# Designing a minibinder for isopentenyl-diphosphate Delta-isomerase

The target is a metazoan isopentenyl-diphosphate Delta-isomerase.

Target sequence: MSASALDPIQESLLKEECILVDLKDNPVGHRSKRECHEWERIEGEGLLHRAFSVFLFDSSNKLLLQQRSDAKITFPGYFTNTCCSHPLFVSGETEGELGARRAARRKLNHELGIPLEQISLEDLHFITRIHYKARSHGEWGEHEIDYIFFIQKDVVLNMNPNEVQLCR

Starting binder: GNLYYKEIKEVIEILEEILEKNDYDEDVEDFLKKLLFIFKMLAAQGDDDDEDDIEEKKKYIKIFIKSLKKLLNQ

Predicted structure:
């Protein structure tokens, strides 16, 4: 980003490789997180990557929301559902729904500090996939086939402040 | 619609009421509109999963309805 410096941790994450897909969620390649979120490339090359969104409810049916940290590349400071991110182009995360499920479990731990032993893969219930495209700010944006997962479970939180500034 | 259209329609109606009754900051409003978009897309989809998955999805949509009703009643 030429206008302002990126957070060093978030900038290093831009090198992660995302899974490119077509509109039917068939894998077609891979590209860096940076490239997949540059609006010029989204518009000019049609880059579309696989992603996920988690909705976590406690035993009282309350939805856990997060406020994205100000360091995030896209939608900094925004409130959103429990966790949104993407599977990586690595062994174990490239397998469609199962890969997205594994990535969701990993990111729930990374962003919210939820112990891995509290979330099994089977706790994450797939609802649907949607095609989502939105420009964030500056020259950043999102273009995703987004897997929607619901889970109901009481969990322990220990937020990663580089990723999340508030949960409620 | 699909086999759980009633539940999805209820989510949409609650979200529309929440958005209509409140002036939220842009980030919260954008989040609620994304939820509305997700459920409108789900309502427009045909049934793409087996029958067991549909009943399980209904269960979780009903949980979400309860969560939204708590927000509406704040």
């Amino acid at each position: 980003m030429s206008a302002s410096a990126l957070d060093p941790i978030q900038e290093s994450l831009l090198k992660e490789e995302c899974i490119l897909v077509d509109l039917k969620d068939n894998p077609v390649g891979h590209r860096s997180k940076r490239e997949c979120h540059e609006w010029e490339r989204i518009e000019g090359e049609g880059l579309l990557h696989r992603a996920f969104s988690v909705f976590l409810f406690d035993s009282s049916n309350k939805l856990l929301l997060q406020q994205r940290s100000d360091a995030k590349i896209t939608f900094p400071g925004y409130f959103t559902n429990t966790c949104c991110s993407h599977p990586l182009f690595v062994s174990g995360e490239t397998e469609g729904e199962l890969g997205a499920r594994r990535a969701a479990r990993r990111k729930l731990n990374h962003e919210l500090g939820i112990p891995l032993e509290q979330i099994s893969l089977e706790d994450l219930h797939f609802i649907t996939r949607i095609h989502y495209k939105a420009r964030s700010h500056g020259e950043w944006g999102e273009h995703e086939i987004d897997y929607i997962f619901f889970i109901q479970k009481d969990v322990v939180l220990n937020m990663n402040p580089n990723e999340v500034q508030l949960c409620r | 619609g699909n086999l759980y259209y009633k539940e999805i329609k209820e989510v949409i109606e609650i979200l529309e009421e929440i958005l209509e009754k409140n002036d939220y900051d842009e980030d919260v409003e954008d989040f609620l509109k994304k939820l509305l978009f997700i459920f409108k897309m789900l309502a427009a989809q045909g049934d793409d999963d087996d029958e067991d998955d549909i009943e399980e999805k209904k269960k979780y949509i009903k949980i979400f309805i309860k969560s939204l009703k708590k927000l509406l009643n704040q």

Every structure and binding outcome here is a computational prediction, not a measurement.

## Y60R

Can arginine replace Tyr60 in the binder's third helix?

Prediction: Y60R is expected to hurt. Tyr60 hydrogen-bonds to target His125 and rests against it and Phe150. The mutant cannot be placed reliably, perhaps because a charge suits this partly hydrophobic patch poorly.

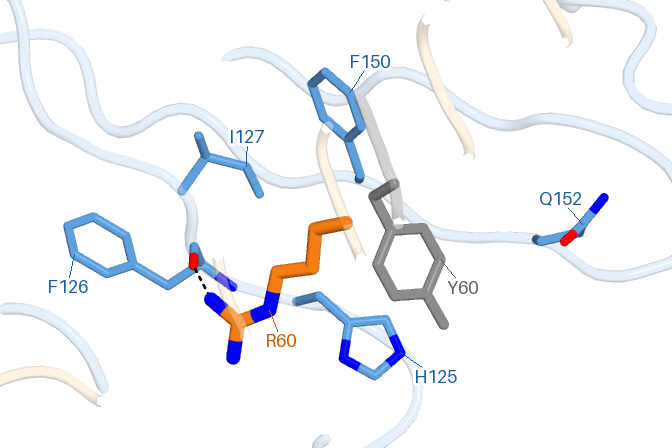
Y60R near target His125, Ile127 and Phe150, with the old side chain gray, the new one orange and target residues blue. Dashes in these pictures mark polar contacts in a single prediction; the text follows the consensus of the predictions, so the two can differ.

## Y60M

What about methionine there?

Prediction: Y60M brings a gain. Met60 gives up the hydrogen bond but still touches target His125 and Phe150 and adds Ile151, while binder Asp30 leaves target Tyr78. Flexible, nonpolar packing may matter more here than the bond. This mutant becomes the baseline.

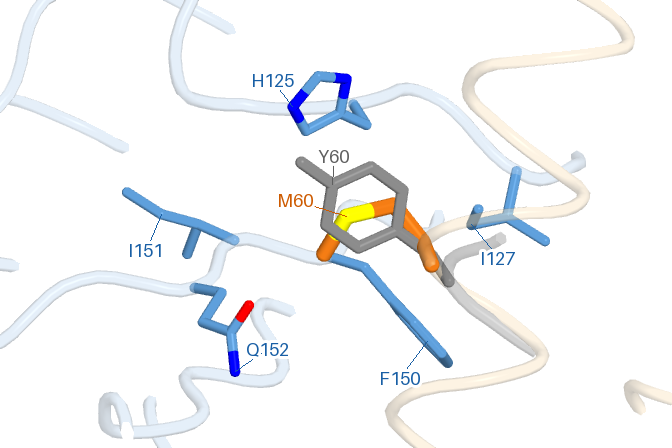
Y60M with target His125, Phe150 and Ile151.

## Y4M

Does a loop residue near the binder's N-terminus matter?

Prediction: Y4M gives a large gain and joins the baseline. Neither tyrosine nor methionine touches the target consistently, so contacts do not explain the improvement.

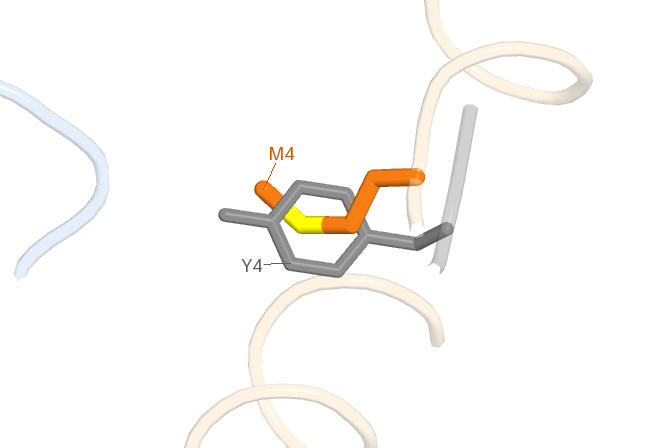
Y4M, with no target residue close enough to draw.

## F39W

How does a larger ring fare in the second helix?

Prediction: F39W is expected to hurt badly. Like Phe39, tryptophan meets target Phe150, but binder Phe37 loses target Ile130 and binder Asp27 loses its hydrogen bond to the target Phe79 backbone. The extra bulk may disturb how the helix sits.

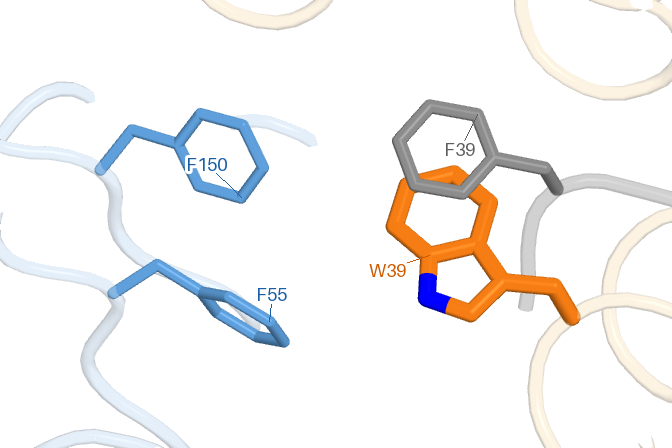
F39W beside target Phe55 and Phe150.

## K34N

Can a short, neutral side chain stand in for the binder's Lys34?

Prediction: The result for K34N is a loss. Lysine lies against target Tyr132, which asparagine only grazes, and binder Phe37 loses target Ile130. Lysine's reach probably helps.

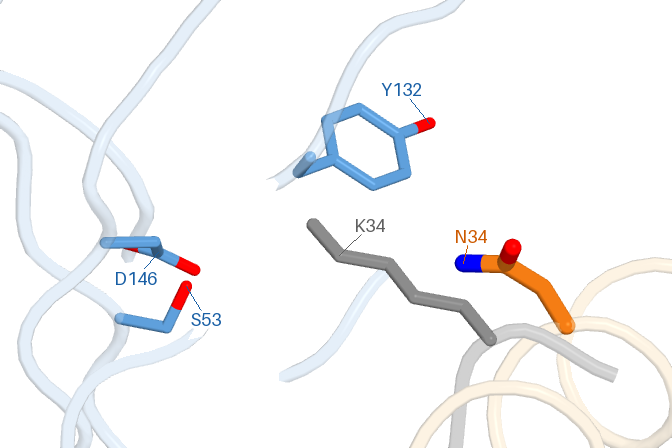
K34N with target Ser53, Tyr132 and Asp146.

## I38A + I63M

What happens when two interface isoleucines change together?

Prediction: I38A + I63M produces a large loss. In the baseline, Ile38 contacts target Ile130 and Ile148, and Ile63 contacts target Phe57, Asn61 and Gln152. The mutant has no dependable placement. Alanine plausibly leaves a hydrophobic gap, but neither change is tested alone.

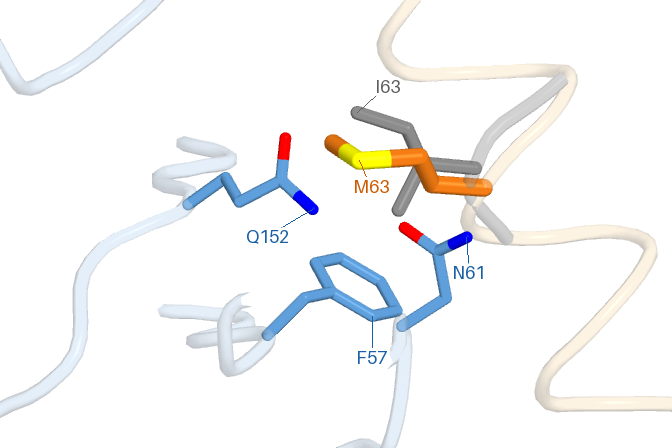
I63M near target Phe57, Asn61 and Gln152.

## E7L + F31Y

How about leucine in the first helix and an added hydroxyl in the second?

Prediction: E7L + F31Y is expected to hurt considerably. Position 7 has no lasting target contact either way, and Tyr31 keeps phenylalanine's contacts with target Leu65, Thr80 and Asn81. Binder Ile38 loses target Ile148, and binder Asp27 its backbone hydrogen bond. Which change is responsible is unclear.

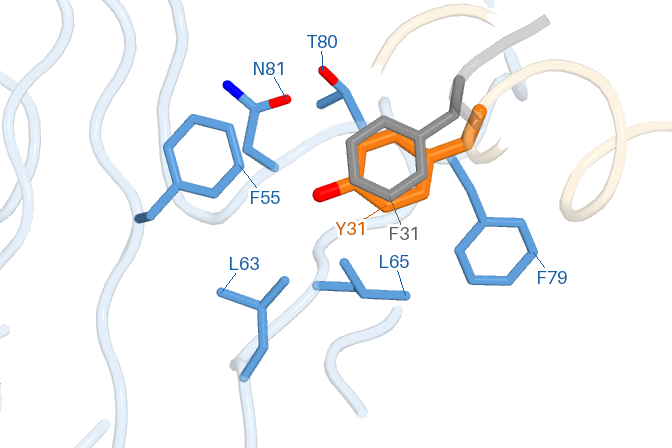
F31Y among target Leu65, Phe79, Thr80 and Asn81.

## F31Y + I38F

What if Tyr31 is paired with a ring at position 38?

Prediction: F31Y + I38F comes out as a loss. Tyr31 adds contact with target Phe79 and a hydrogen bond to Asn81, and Phe38 retains target Ile130 and Ile148. However, binder Lys34 leaves target Tyr132 and binder Asp27 loses its backbone hydrogen bond. One new bond does not guarantee a better interface.

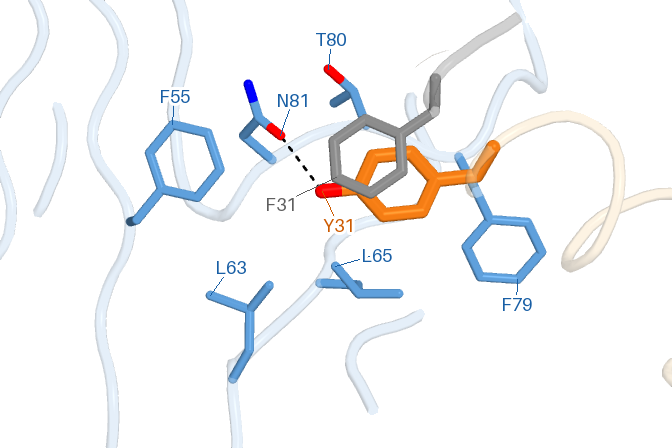
F31Y with target Leu65, Phe79 and Asn81.

## K34H + F64Y

Do polar rings suit binder positions 34 and 64?

Prediction: K34H + F64Y means a large loss. His34 still meets target Tyr132, and Tyr64 still meets target Phe57 and Phe150, though binder Asp27 loses its backbone hydrogen bond. Placing a hydroxyl among nonpolar rings may be costly, but the histidine could also be responsible.

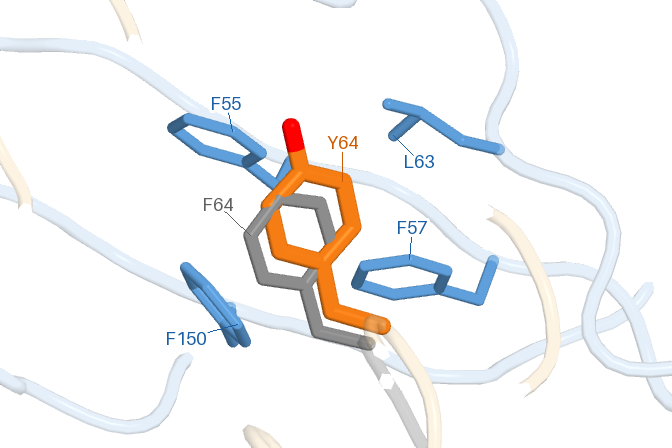
F64Y beside target Phe55, Phe57, Leu63 and Phe150.

## F39M + K70L

Can nonpolar chains replace the binder's Phe39 and Lys70?

Prediction: F39M + K70L is expected to hurt. Met39 does not hold phenylalanine's contact with target Phe150. Leu70 cannot make lysine's hydrogen bond to the target Ser60 backbone and only brushes that loop. Either missing interaction could matter.

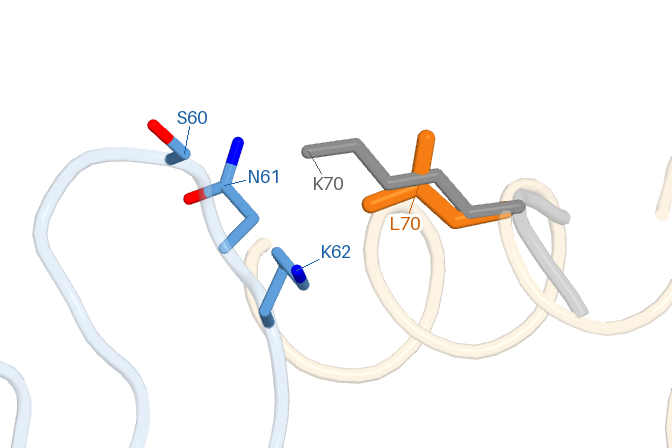
K70L near target Ser60, Asn61 and Lys62.

## F31Y + F64L

What does Tyr31 do alongside leucine at position 64?

Prediction: F31Y + F64L yields a gain and becomes the baseline. Leu64 keeps phenylalanine's contacts with target Phe57 and Phe150. Tyr31 holds target Leu65 and trades Thr80 and Asn81 for Leu63. Binder Asp25 and Asp27 gain salt bridges to target Arg168, though Asp27 loses its backbone hydrogen bond. Binder Lys34 leaves target Tyr132 and now hydrogen-bonds to Ser53 and Asn81. The smaller leucine may leave room for this arrangement, but the credit belongs to the pair.

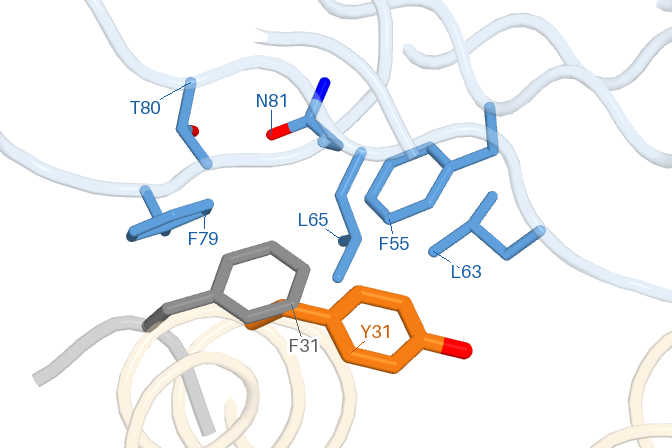
F31Y with target Phe55, Leu63, Leu65 and Asn81.

## F39W with Tyr31 and Leu64

How does tryptophan fare on this baseline?

Prediction: F39W is again a loss. Contact with target Phe150 survives, but binder Phe37 once more loses target Ile130. Binder Tyr31 gains a hydrogen bond to target Asn81, while binder Lys34 loses its bonds to that residue and Ser53. Tryptophan may simply be too bulky.

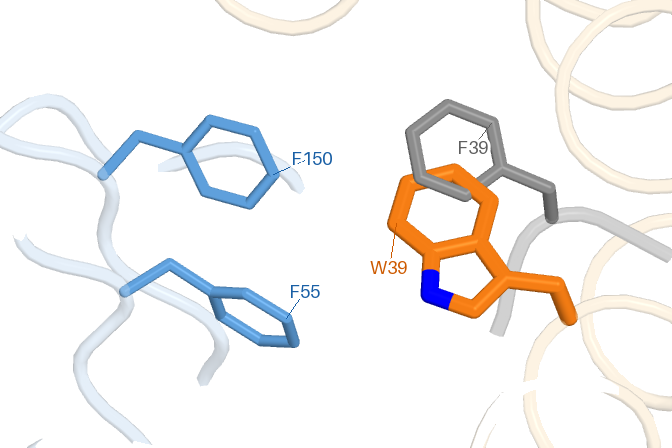
F39W next to target Phe55 and Phe150.

## I63V

Does the binder's Ile63 need its full length?

Prediction: I63V leaves binding about the same, and the baseline keeps isoleucine. Valine touches the same target residues, Phe57, Asn61 and Gln152, so the extra carbon seems dispensable.

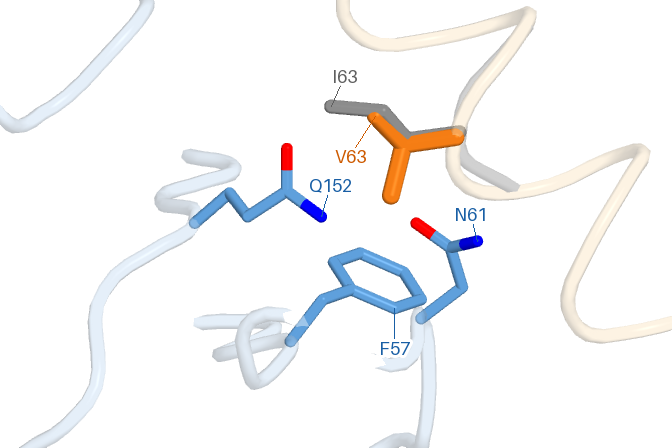
I63V with target Phe57, Asn61 and Gln152.

## I61L

What follows from swapping the binder's Ile61 for its isomer?

Prediction: I61L is expected to hurt substantially. Ile61 has no steady target contact, whereas leucine reaches target Phe150 and the binder shifts. Its Asp27 loses the salt bridge to target Arg168, Tyr31 leaves target Leu63, and Lys34 loses its bond to target Ser53. The new contact may come at the expense of the overall fit.

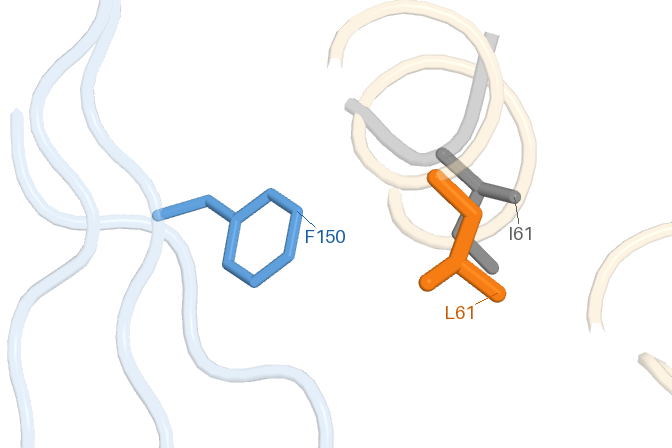
I61L beside target Phe150.

## I38F + K58E

How does Phe38 fare with a charge reversal in the third helix?

Prediction: I38F + K58E leads to a large loss. Phe38 keeps target Ile130 and Ile148 but loses Phe55, while position 58 has no consistent target contact before or after. Binder Tyr31 leaves target Leu63, and binder Lys34 loses both hydrogen bonds. The ring may fit poorly, though the charge reversal could contribute.

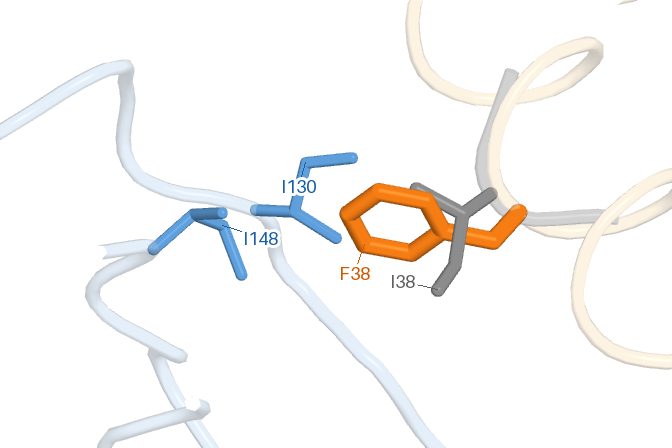
I38F near target Ile130 and Ile148, with the old binder overlaid on the new pose.

## The final design

The best design carries Y4M + F31Y + Y60M + F64L, a large predicted gain over the start, with a confidently modelled interface.

Final binder: GNLMYKEIKEVIEILEEILEKNDYDEDVEDYLKKLLFIFKMLAAQGDDDDEDDIEEKKKMIKILIKSLKKLLNQ

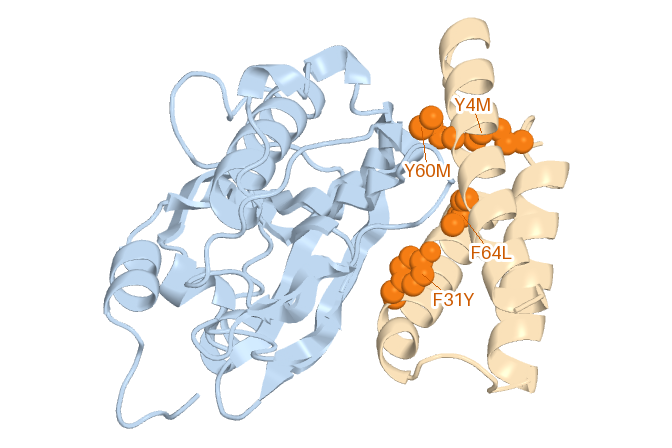
The final complex, with the target pale blue, the binder pale orange and changed side chains as orange spheres.

## What this target wants

The predictions favor nonpolar side chains of the right size against the target's strands. In the binder's second helix, Leu35, Phe37, Ile38, Phe39 and Met41 cover target Phe55, Ile130, Ile148 and Phe150, while Tyr31 meets target Leu63 and Leu65. In the third, Met60, Leu64 and isoleucine or valine at 63 cover the region around target Phe57 and Phe150. Tyr31 and Leu64 are supported only as a pair, and Met4 is favored for reasons the contacts do not reveal.

Polar groups complete the modelled interface. Binder Asp25 and Asp27 pair with target Arg168, and binder Lys34 reaches target Ser53 and Asn81. Binder Gln45, Glu56 and Lys57 hydrogen-bond along the target's His125 to Arg129 strand, and binder Ser67 and Lys70 bond to its Ser60 and Asn61 backbone.

The predictions argue against arginine at binder position 60, tryptophan at 39, asparagine at 34 and leucine at 61. Replacing Ile38, adding a hydroxyl at 64 or removing Lys70 also looks risky, though those changes appear only in combinations.